The target is a Pseudomonas protein of the nuclear transport factor 2 family, possibly a single domain of it. The site spans a central helix, neighboring loops and the C-terminal end.

Target sequence: ESSKHLVSDFLKAFSSGNLEAISAFFHEDFSWWVAGSLEGLSGTYDRRQMCELLSGITAVYKQGALPVTPISMIAESDRVAVEVQCYAELVNGRIYKNQLHMAIELSDGKIKRIREYMDTVHAYDTFLAP

Starting antibody Fv: VH: EVQLVESGGGLVQPKGSLKLSCAASGFTFSDYWMNWVRQAPGKGLEWVARIRNKNNNYVTYYADSVKDRFTISRDDSQSMLYLQMNNLKTEDTAMYYCVRAIFDYWGQGTSVTVSS VL: DIQMTQSPASLSASVGETVTITCRASGNIGINLAWFQQKQGKSPQLLVYNLRRRADGVPSRFSGSGSGTQYSLKINSLQPEDFGSYYCQHFGASSVTFGGGTKLEIK

Predicted structure:
Amino acid sequence: ESSKHLVSDFLKAFSSGNLEAISAFFHEDFSWWVAGSLEGLSGTYDRRQMCELLSGITAVYKQGALPVTPISMIAESDRVAVEVQCYAELVNGRIYKNQLHMAIELSDGKIKRIREYMDTVHAYDTFLAP
Amino acid sequence: EVQLVESGGGLVQPKGSLKLSCAASGFTFSDYWMNWVRQAPGKGLEWVARIRNKNNNYVTYYADSVKDRFTISRDDSQSMLYLQMNNLKTEDTAMYYCVRAIFDYWGQGTSVTVSS
Amino acid sequence: DIQMTQSPASLSASVGETVTITCRASGNIGINLAWFQQKQGKSPQLLVYNLRRRADGVPSRFSGSGSGTQYSLKINSLQPEDFGSYYCQHFGASSVTFGGGTKLEIK
């Protein structure tokens, strides 16, 4: 159905690492919330702030992207819940391999809100631990 | 071993042109974004330009100070990064560094002096 | 675009002291913050990236922290080899910005 296809296309764009293609999916009132208490990562980002964050984060991946693979997707009206698995090698040789849940709201054929949950211990160990 | 070796610097007159090169080795060059950073004598660091990798469609970005005068490019088959500098000004005088992706590896730099 | 204001411009300290260098960003930059050390006559070297992640080989006496618009590099138990210049840096979507630098002199 159309909501699942839109989210699937977004995940393909996200996996490409092409920030222009990714941001093309964002509603003008876009927000992306990252769960947890991860210093500098957790919290809410608007369209511009998320593009800034993604550009820095994607630069640490060897191929300039974090590919994600949808595992399961449930849609009801303008709401989509998707489980994804991600895997990428960092430039320092470490592997980031996580499973995420994204609660997504759609509006006017765009993504209006993302709430992202993940294994925060692994995210901390990969990106923040000294 | 990752290595970045810049060349092509020198003395040039104002309004002149110069092309810098950076030979990369020790990593899969085509996987990485690349940057040029410069440092005027006795001054701080200034980012100049970035070119993304093939996966990101080789998109380029420039600092306002060099926009429309400098062109960054790359040749992935030869693992080379380039900076074409046109209409040079005295304020372009600096050491120019070739820098990988997240600035984890820097070359030794090549010196550019723009002087009458 | 994001501007980075680094302070202090210069700093003198004795071996064994703890020093802190700060950067303020003109907007929220998340973890897109790095720190570099440059010894006189040498190329800069990455110390910290992604806010607080130390680059390989960087001693644990160096630590990064911050959030929102306020960021710091802390050097515990300063050593003679730590003198030189330090720069913060922000990665933007379309640009990269360095702070103005801090010259650290050891008494």

H: and L: mark the antibody's heavy and light chains, each numbered sequentially, and unprefixed residues belong to the target. All structures and binding effects described here were computed, not measured. Each trial was compared with the working design, the best up to that point.

## Trial 1: L:R53

L:R53→F, in CDR-L2, was predicted to diminish binding sharply and was dropped. The arginine had lain against F127 and hydrogen-bonded to the backbone of D125 and A129, despite the like charge of nearby R94. With phenylalanine, whose side chain cannot donate hydrogen bonds, no reliable complex emerged.

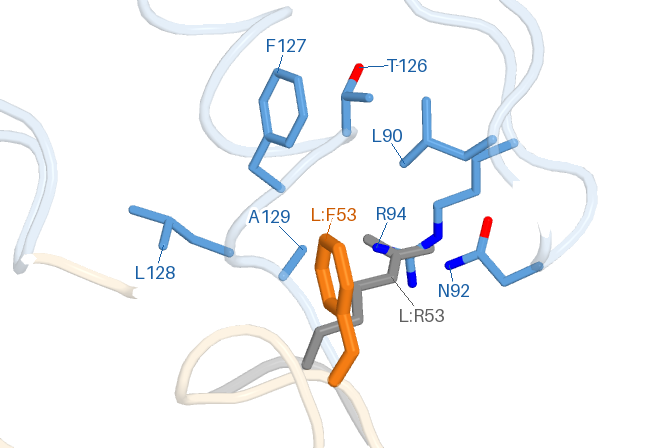
L:R53→F near R94, F127 and A129, with the old side chain gray, the new one orange and target residues blue. These views use one predicted model apiece and draw its polar contacts as dashes; the text goes by what most predictions agree on, which may be fewer bonds.

## Trial 2: H:N53

H:N53→L, in CDR-H2, came out ahead in the prediction and entered the working design. Leucine traded a hydrogen bond to the Q63 backbone for packing against that residue. Next door, H:R52 gained a bond to the G64 backbone but left L19, while H:Y61 lost its bond to E20. A nonpolar fit at Q63 may have outweighed these losses.

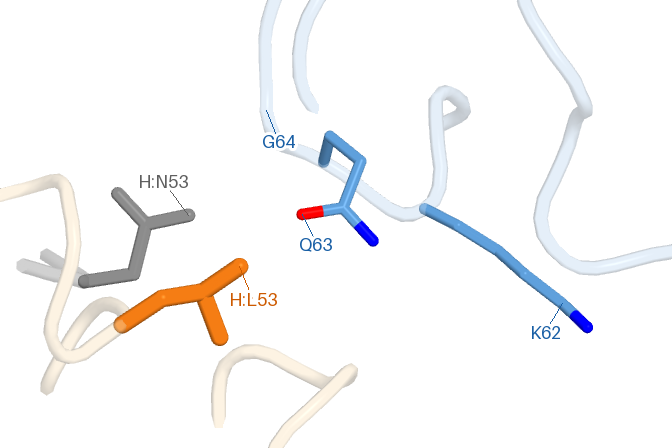
H:N53→L beside K62, Q63 and G64.

## Trial 3: L:G30

Computed binding went up with L:G30→R, in CDR-L1, and the mutation was kept. Glycine had only grazed G40, Y45 and L53. Arginine rested against G40 and Y45 and hydrogen-bonded to the T44 backbone. Its long stem and polar tip probably suited this loop, although L:N32 lost contacts with the central helix.

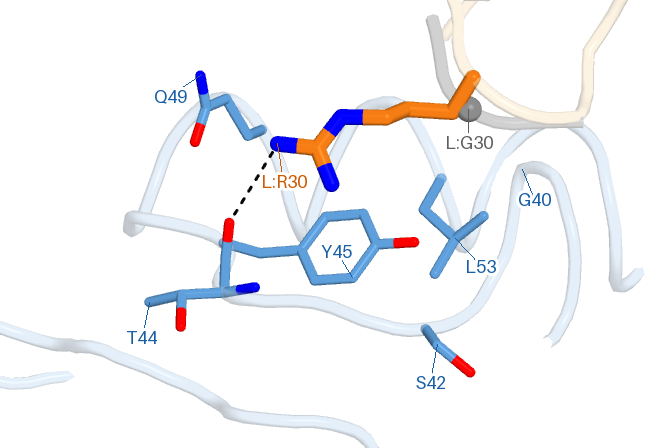
L:G30→R with G40, T44, Y45 and Q49.

## Trial 4: L:A93

L:A93→L, in CDR-L3, ranked lower and was set aside. Alanine had touched E52 and made backbone hydrogen bonds to E52 and S55. Leucine kept the S55 bond and leaned on L19 and S55, but gave up E52. L:I31 also lost its bond to G40, and L:N50 its bond to F127, suggesting that the added bulk unsettled the light chain here.

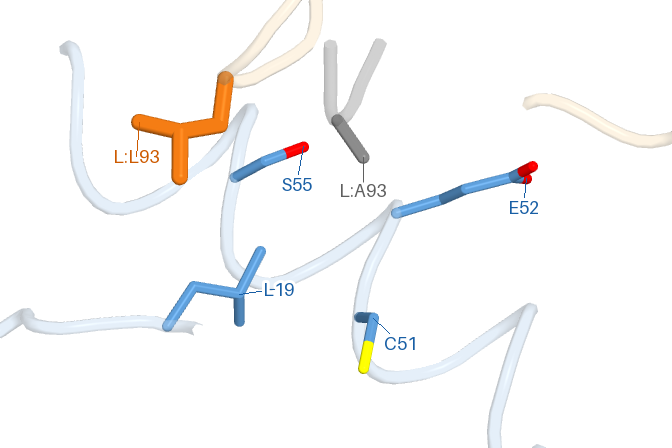
L:A93→L among L19, C51, E52 and S55.

## Trial 5: L:G92

L:G92→Y, also in CDR-L3, was predicted to be deleterious, so glycine stayed. Tyrosine lay against E52, but the backbone hydrogen bond to S55 disappeared and L:A93 lost its hold on E52. The ring may have kept the loop from sitting close to the helix.

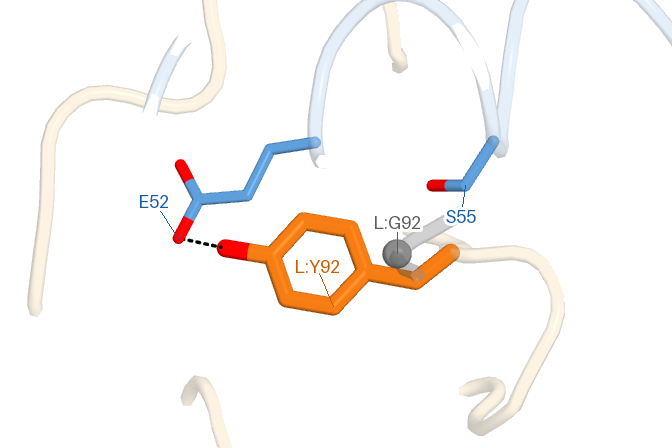
L:G92→Y beside E52 and S55.

## Trial 6: L:R53

With L:R53→M, computed binding fell steeply, and arginine was retained. The model gave no trustworthy pose to replace the contacts along D125 to A129. Methionine is long and flexible like arginine but lacks its charged, hydrogen-bonding tip, which points to that tip as the important part.

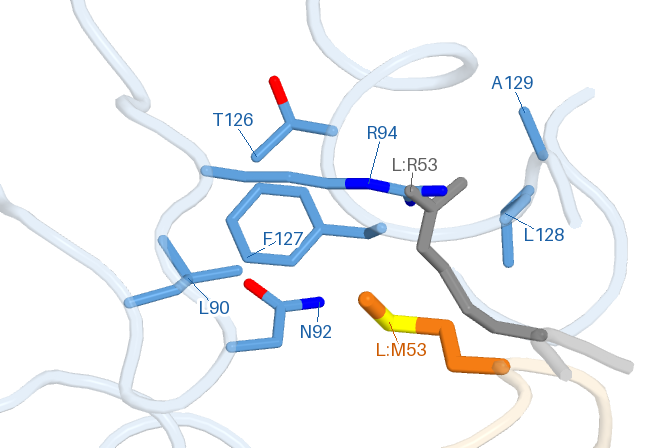
L:R53→M near R94 and T126 to A129.

## Trial 7: L:L51

L:L51→T, in CDR-L2, came out far behind in the prediction and was discarded. Leucine had rested against E39, whereas the shorter threonine made no consistent contact. The hydrogen bonds from L:I31 to G40 and from L:R52 to Y124 also vanished, so leucine may have braced its neighbors.

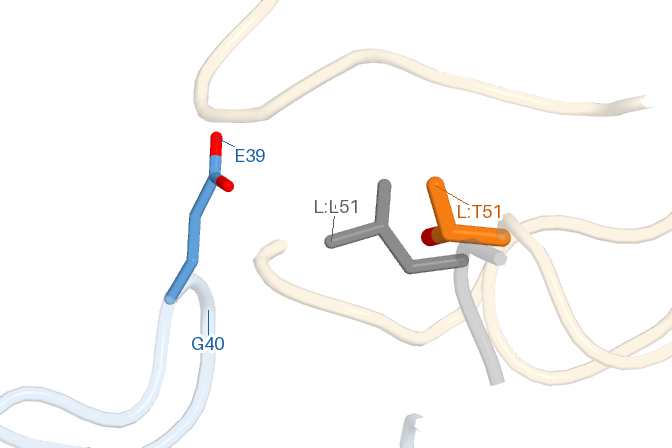
L:L51→T next to E39 and G40.

## Trial 8: H:Y32

H:Y32→I, in CDR-H1, was predicted to boost binding and was carried forward. Both side chains touched K62 and V91, so the local contacts did not explain the gain. H:R100 newly hydrogen-bonded to the V91 backbone, perhaps because the smaller residue allowed a closer approach.

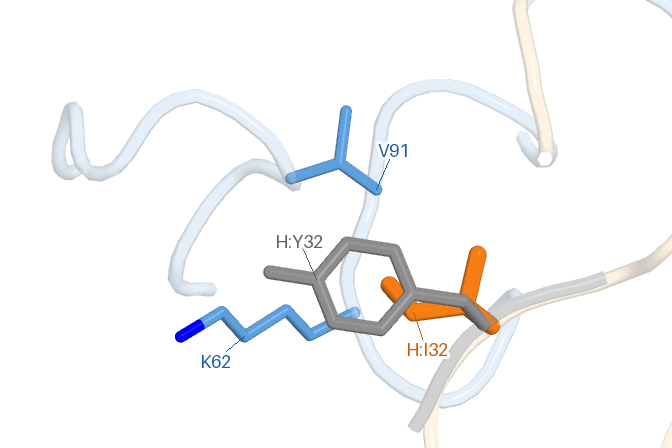
H:Y32→I against K62 and V91.

## Trial 9: H:I102 and L:G92

The pair H:I102→S/L:G92→K ranked far lower and was rejected. No dependable complex was predicted. In CDR-H3, isoleucine had covered the hydrophobic patch of A59, V60 and V91, a poor match for small, polar serine. Lysine added bulk and charge where glycine had bonded to S55. Either mutation could have been responsible.

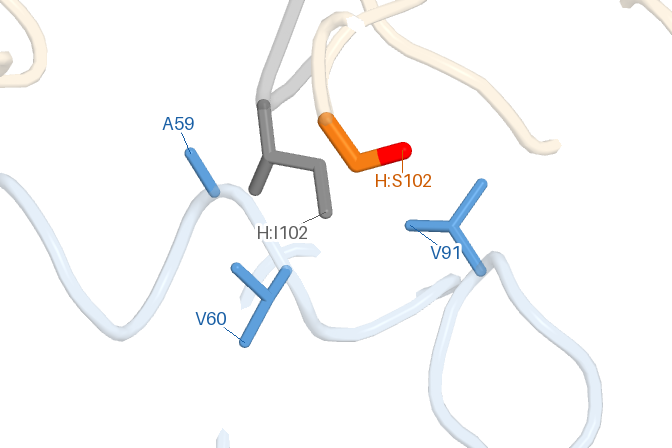
H:I102→S at A59, V60 and V91.

## Trial 10: L:A93

L:A93→L, now in a design carrying H:I32, was predicted to be neutral and was not adopted. This time leucine kept alanine's backbone bonds to E52 and S55 while nestling against C51, E52 and S55. The extra contact brought no clear benefit, but the contrast with trial 4 suggested that the effect depended on the surrounding design.

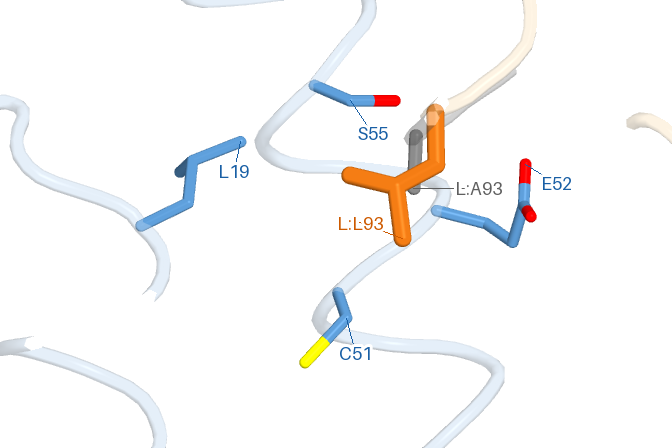
L:A93→L with L19, C51, E52 and S55.

## Trial 11: L:F91 and L:A93

L:F91→W/L:A93→L left computed binding about level, and the working design stood. In CDR-L3, phenylalanine had covered S55, G56 and A59, while tryptophan touched only G56 and A59. Leucine reached C51 but lacked alanine's backbone bonds. The contacts did not show why these losses cost so little.

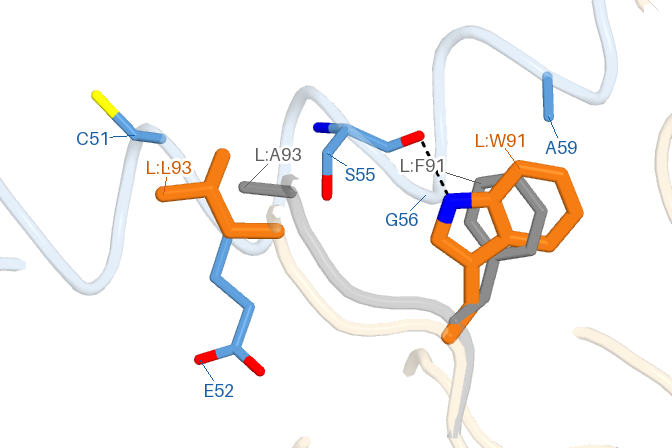
L:F91→W/L:A93→L along C51, E52, S55, G56 and A59.

## Trial 12: L:F91

On its own, L:F91→W was predicted to diminish binding and was not kept. Tryptophan preserved phenylalanine's packing and added a hydrogen bond to S55. However, L:R30 lost a bond to Q49 and L:N32 one to the E52 backbone. Despite new contacts elsewhere, the larger ring may have displaced useful neighbors.

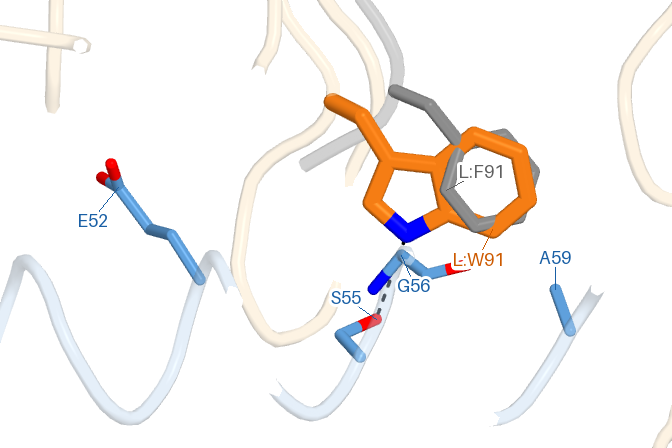
L:F91→W over S55, G56 and A59.

## Trial 13: H:W33 and L:A93

H:W33→Q/L:A93→L was predicted to be beneficial, and both mutations joined the working design. In CDR-H1, tryptophan had touched T58, A59 and G64, whereas glutamine met only A59. H:R50 gained a hydrogen bond to S55, and H:R52 one to the G17 backbone. Leucine lay against C51, E52 and S55, keeping only the S55 backbone bond. Since leucine alone had been neutral on this background, the gain probably required glutamine, which was never tried alone.

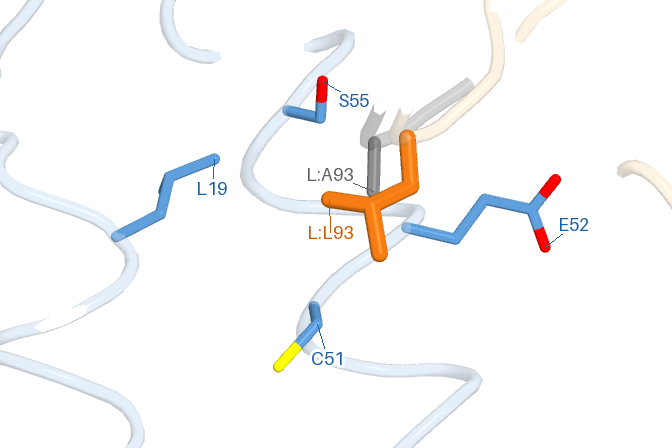
L:A93→L near L19, C51, E52 and S55.

## Trial 14: L:N50 and L:R53

Computed binding dropped heavily with L:N50→G/L:R53→Y, so neither was retained. These CDR-L2 residues had hydrogen-bonded to the target's C-terminal backbone, asparagine at F127 and arginine at D125, T126 and A129. Without them, the model could not place the antibody reliably. This fitted the earlier arginine replacements, though the two effects could not be separated.

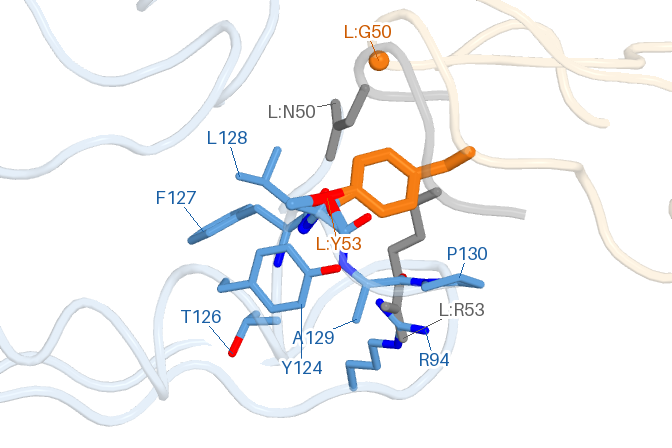
L:N50→G/L:R53→Y near R94, Y124 and T126 to P130.

## Trial 15: L:R30

L:R30→L ranked much lower, and arginine remained. Leucine touched Y45 and L53 but could not reproduce the hydrogen bonds to Q49 and the T44 backbone. Farther away, L:R52 lost its bond to Y124. Together with trial 3, this suggested that the position rewarded polar reach beyond simply filling space.

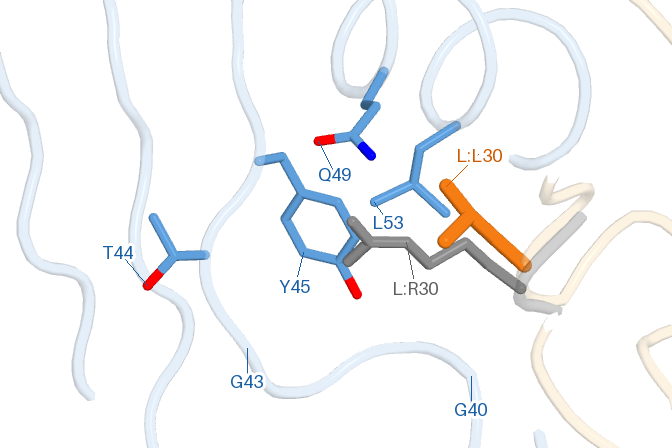
L:R30→L with T44, Y45, Q49 and L53.

## Trial 16: H:R52

H:R52→K, in CDR-H2, made little difference to predicted binding and was not taken up. Arginine had touched L19 and hydrogen-bonded to T58 and the backbone of G17 and G64, while lysine merely brushed L19. The contacts did not explain the tie, a reminder that a well-connected residue need not be essential.

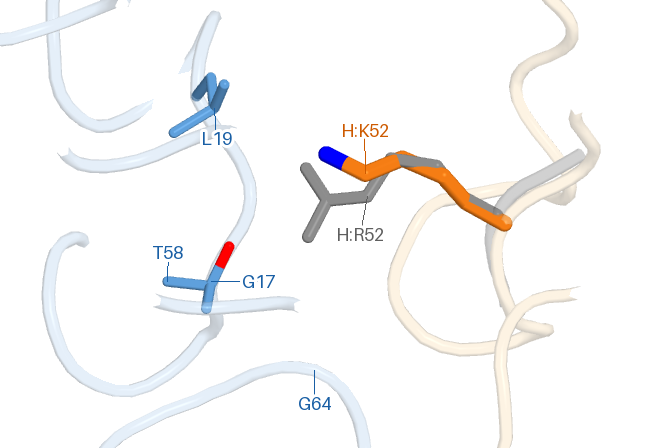
H:R52→K among G17, L19, T58 and G64.

## Trial 17: L:I31 and L:G92

L:I31→T/L:G92→E was predicted to be strongly deleterious and was discarded. In CDR-L1, isoleucine had fitted against G40, L41 and L128 and made a backbone bond with G40, while glycine had bonded to S55. Neither replacement held a stable contact, and the heavy chain lost bonds to Q63 and V91. Reduced hydrophobic packing or a new negative charge near E52 could have been the cause.

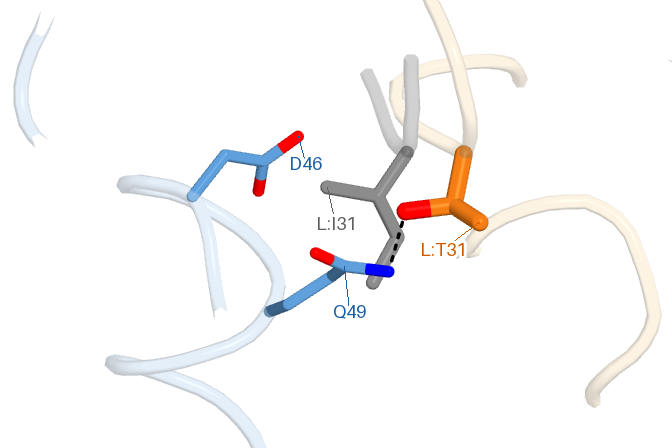
L:I31→T near D46 and Q49, with the old binder laid onto the new pose.

## What the target wants

The best design came from trial 13 and carried H:Y32→I/H:W33→Q/H:N53→L/L:G30→R/L:A93→L. It ranked far above the start in predicted binding, with a confidently modelled interface.

Final design: VH: EVQLVESGGGLVQPKGSLKLSCAASGFTFSDIQMNWVRQAPGKGLEWVARIRLKNNNYVTYYADSVKDRFTISRDDSQSMLYLQMNNLKTEDTAMYYCVRAIFDYWGQGTSVTVSS VL: DIQMTQSPASLSASVGETVTITCRASGNIRINLAWFQQKQGKSPQLLVYNLRRRADGVPSRFSGSGSGTQYSLKINSLQPEDFGSYYCQHFGLSSVTFGGGTKLEIK

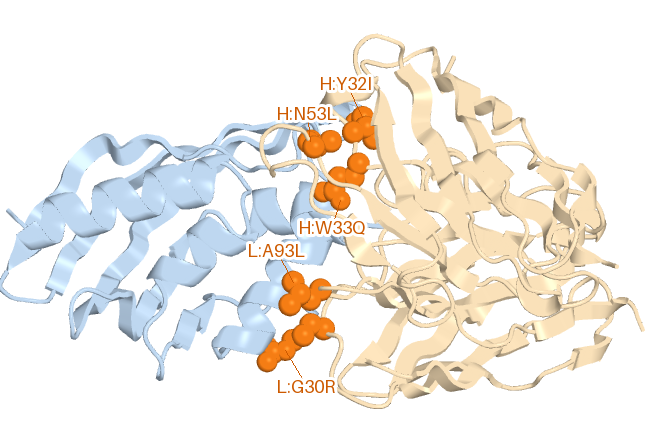
The final complex, with the target pale blue, the binder pale orange and side chains that differ from the start as orange spheres.

The predictions favored long hydrogen-bond donors at two places: L:R53 along the C-terminal backbone and L:R30 by T44 and Q49. Nonpolar replacements fared badly at both, even when they removed the like charge beside R94.

They also favored aliphatic side chains at L:L51 against E39, H:I32 against K62 and V91, and H:L53 against Q63. H:I102 over A59, V60 and V91, and L:I31 by L41 and L128, appeared worth preserving, although each was changed only alongside L:G92.

Against the central helix, the models preferred glycine at L:92 and phenylalanine at L:91, and accepted leucine at L:93 as a gain only together with H:Q33. The predictions argued against crowding this helix with larger rings, shortening the hydrophobic contacts, or trading hydrogen bonds to the target's C-terminal backbone for nonpolar bulk.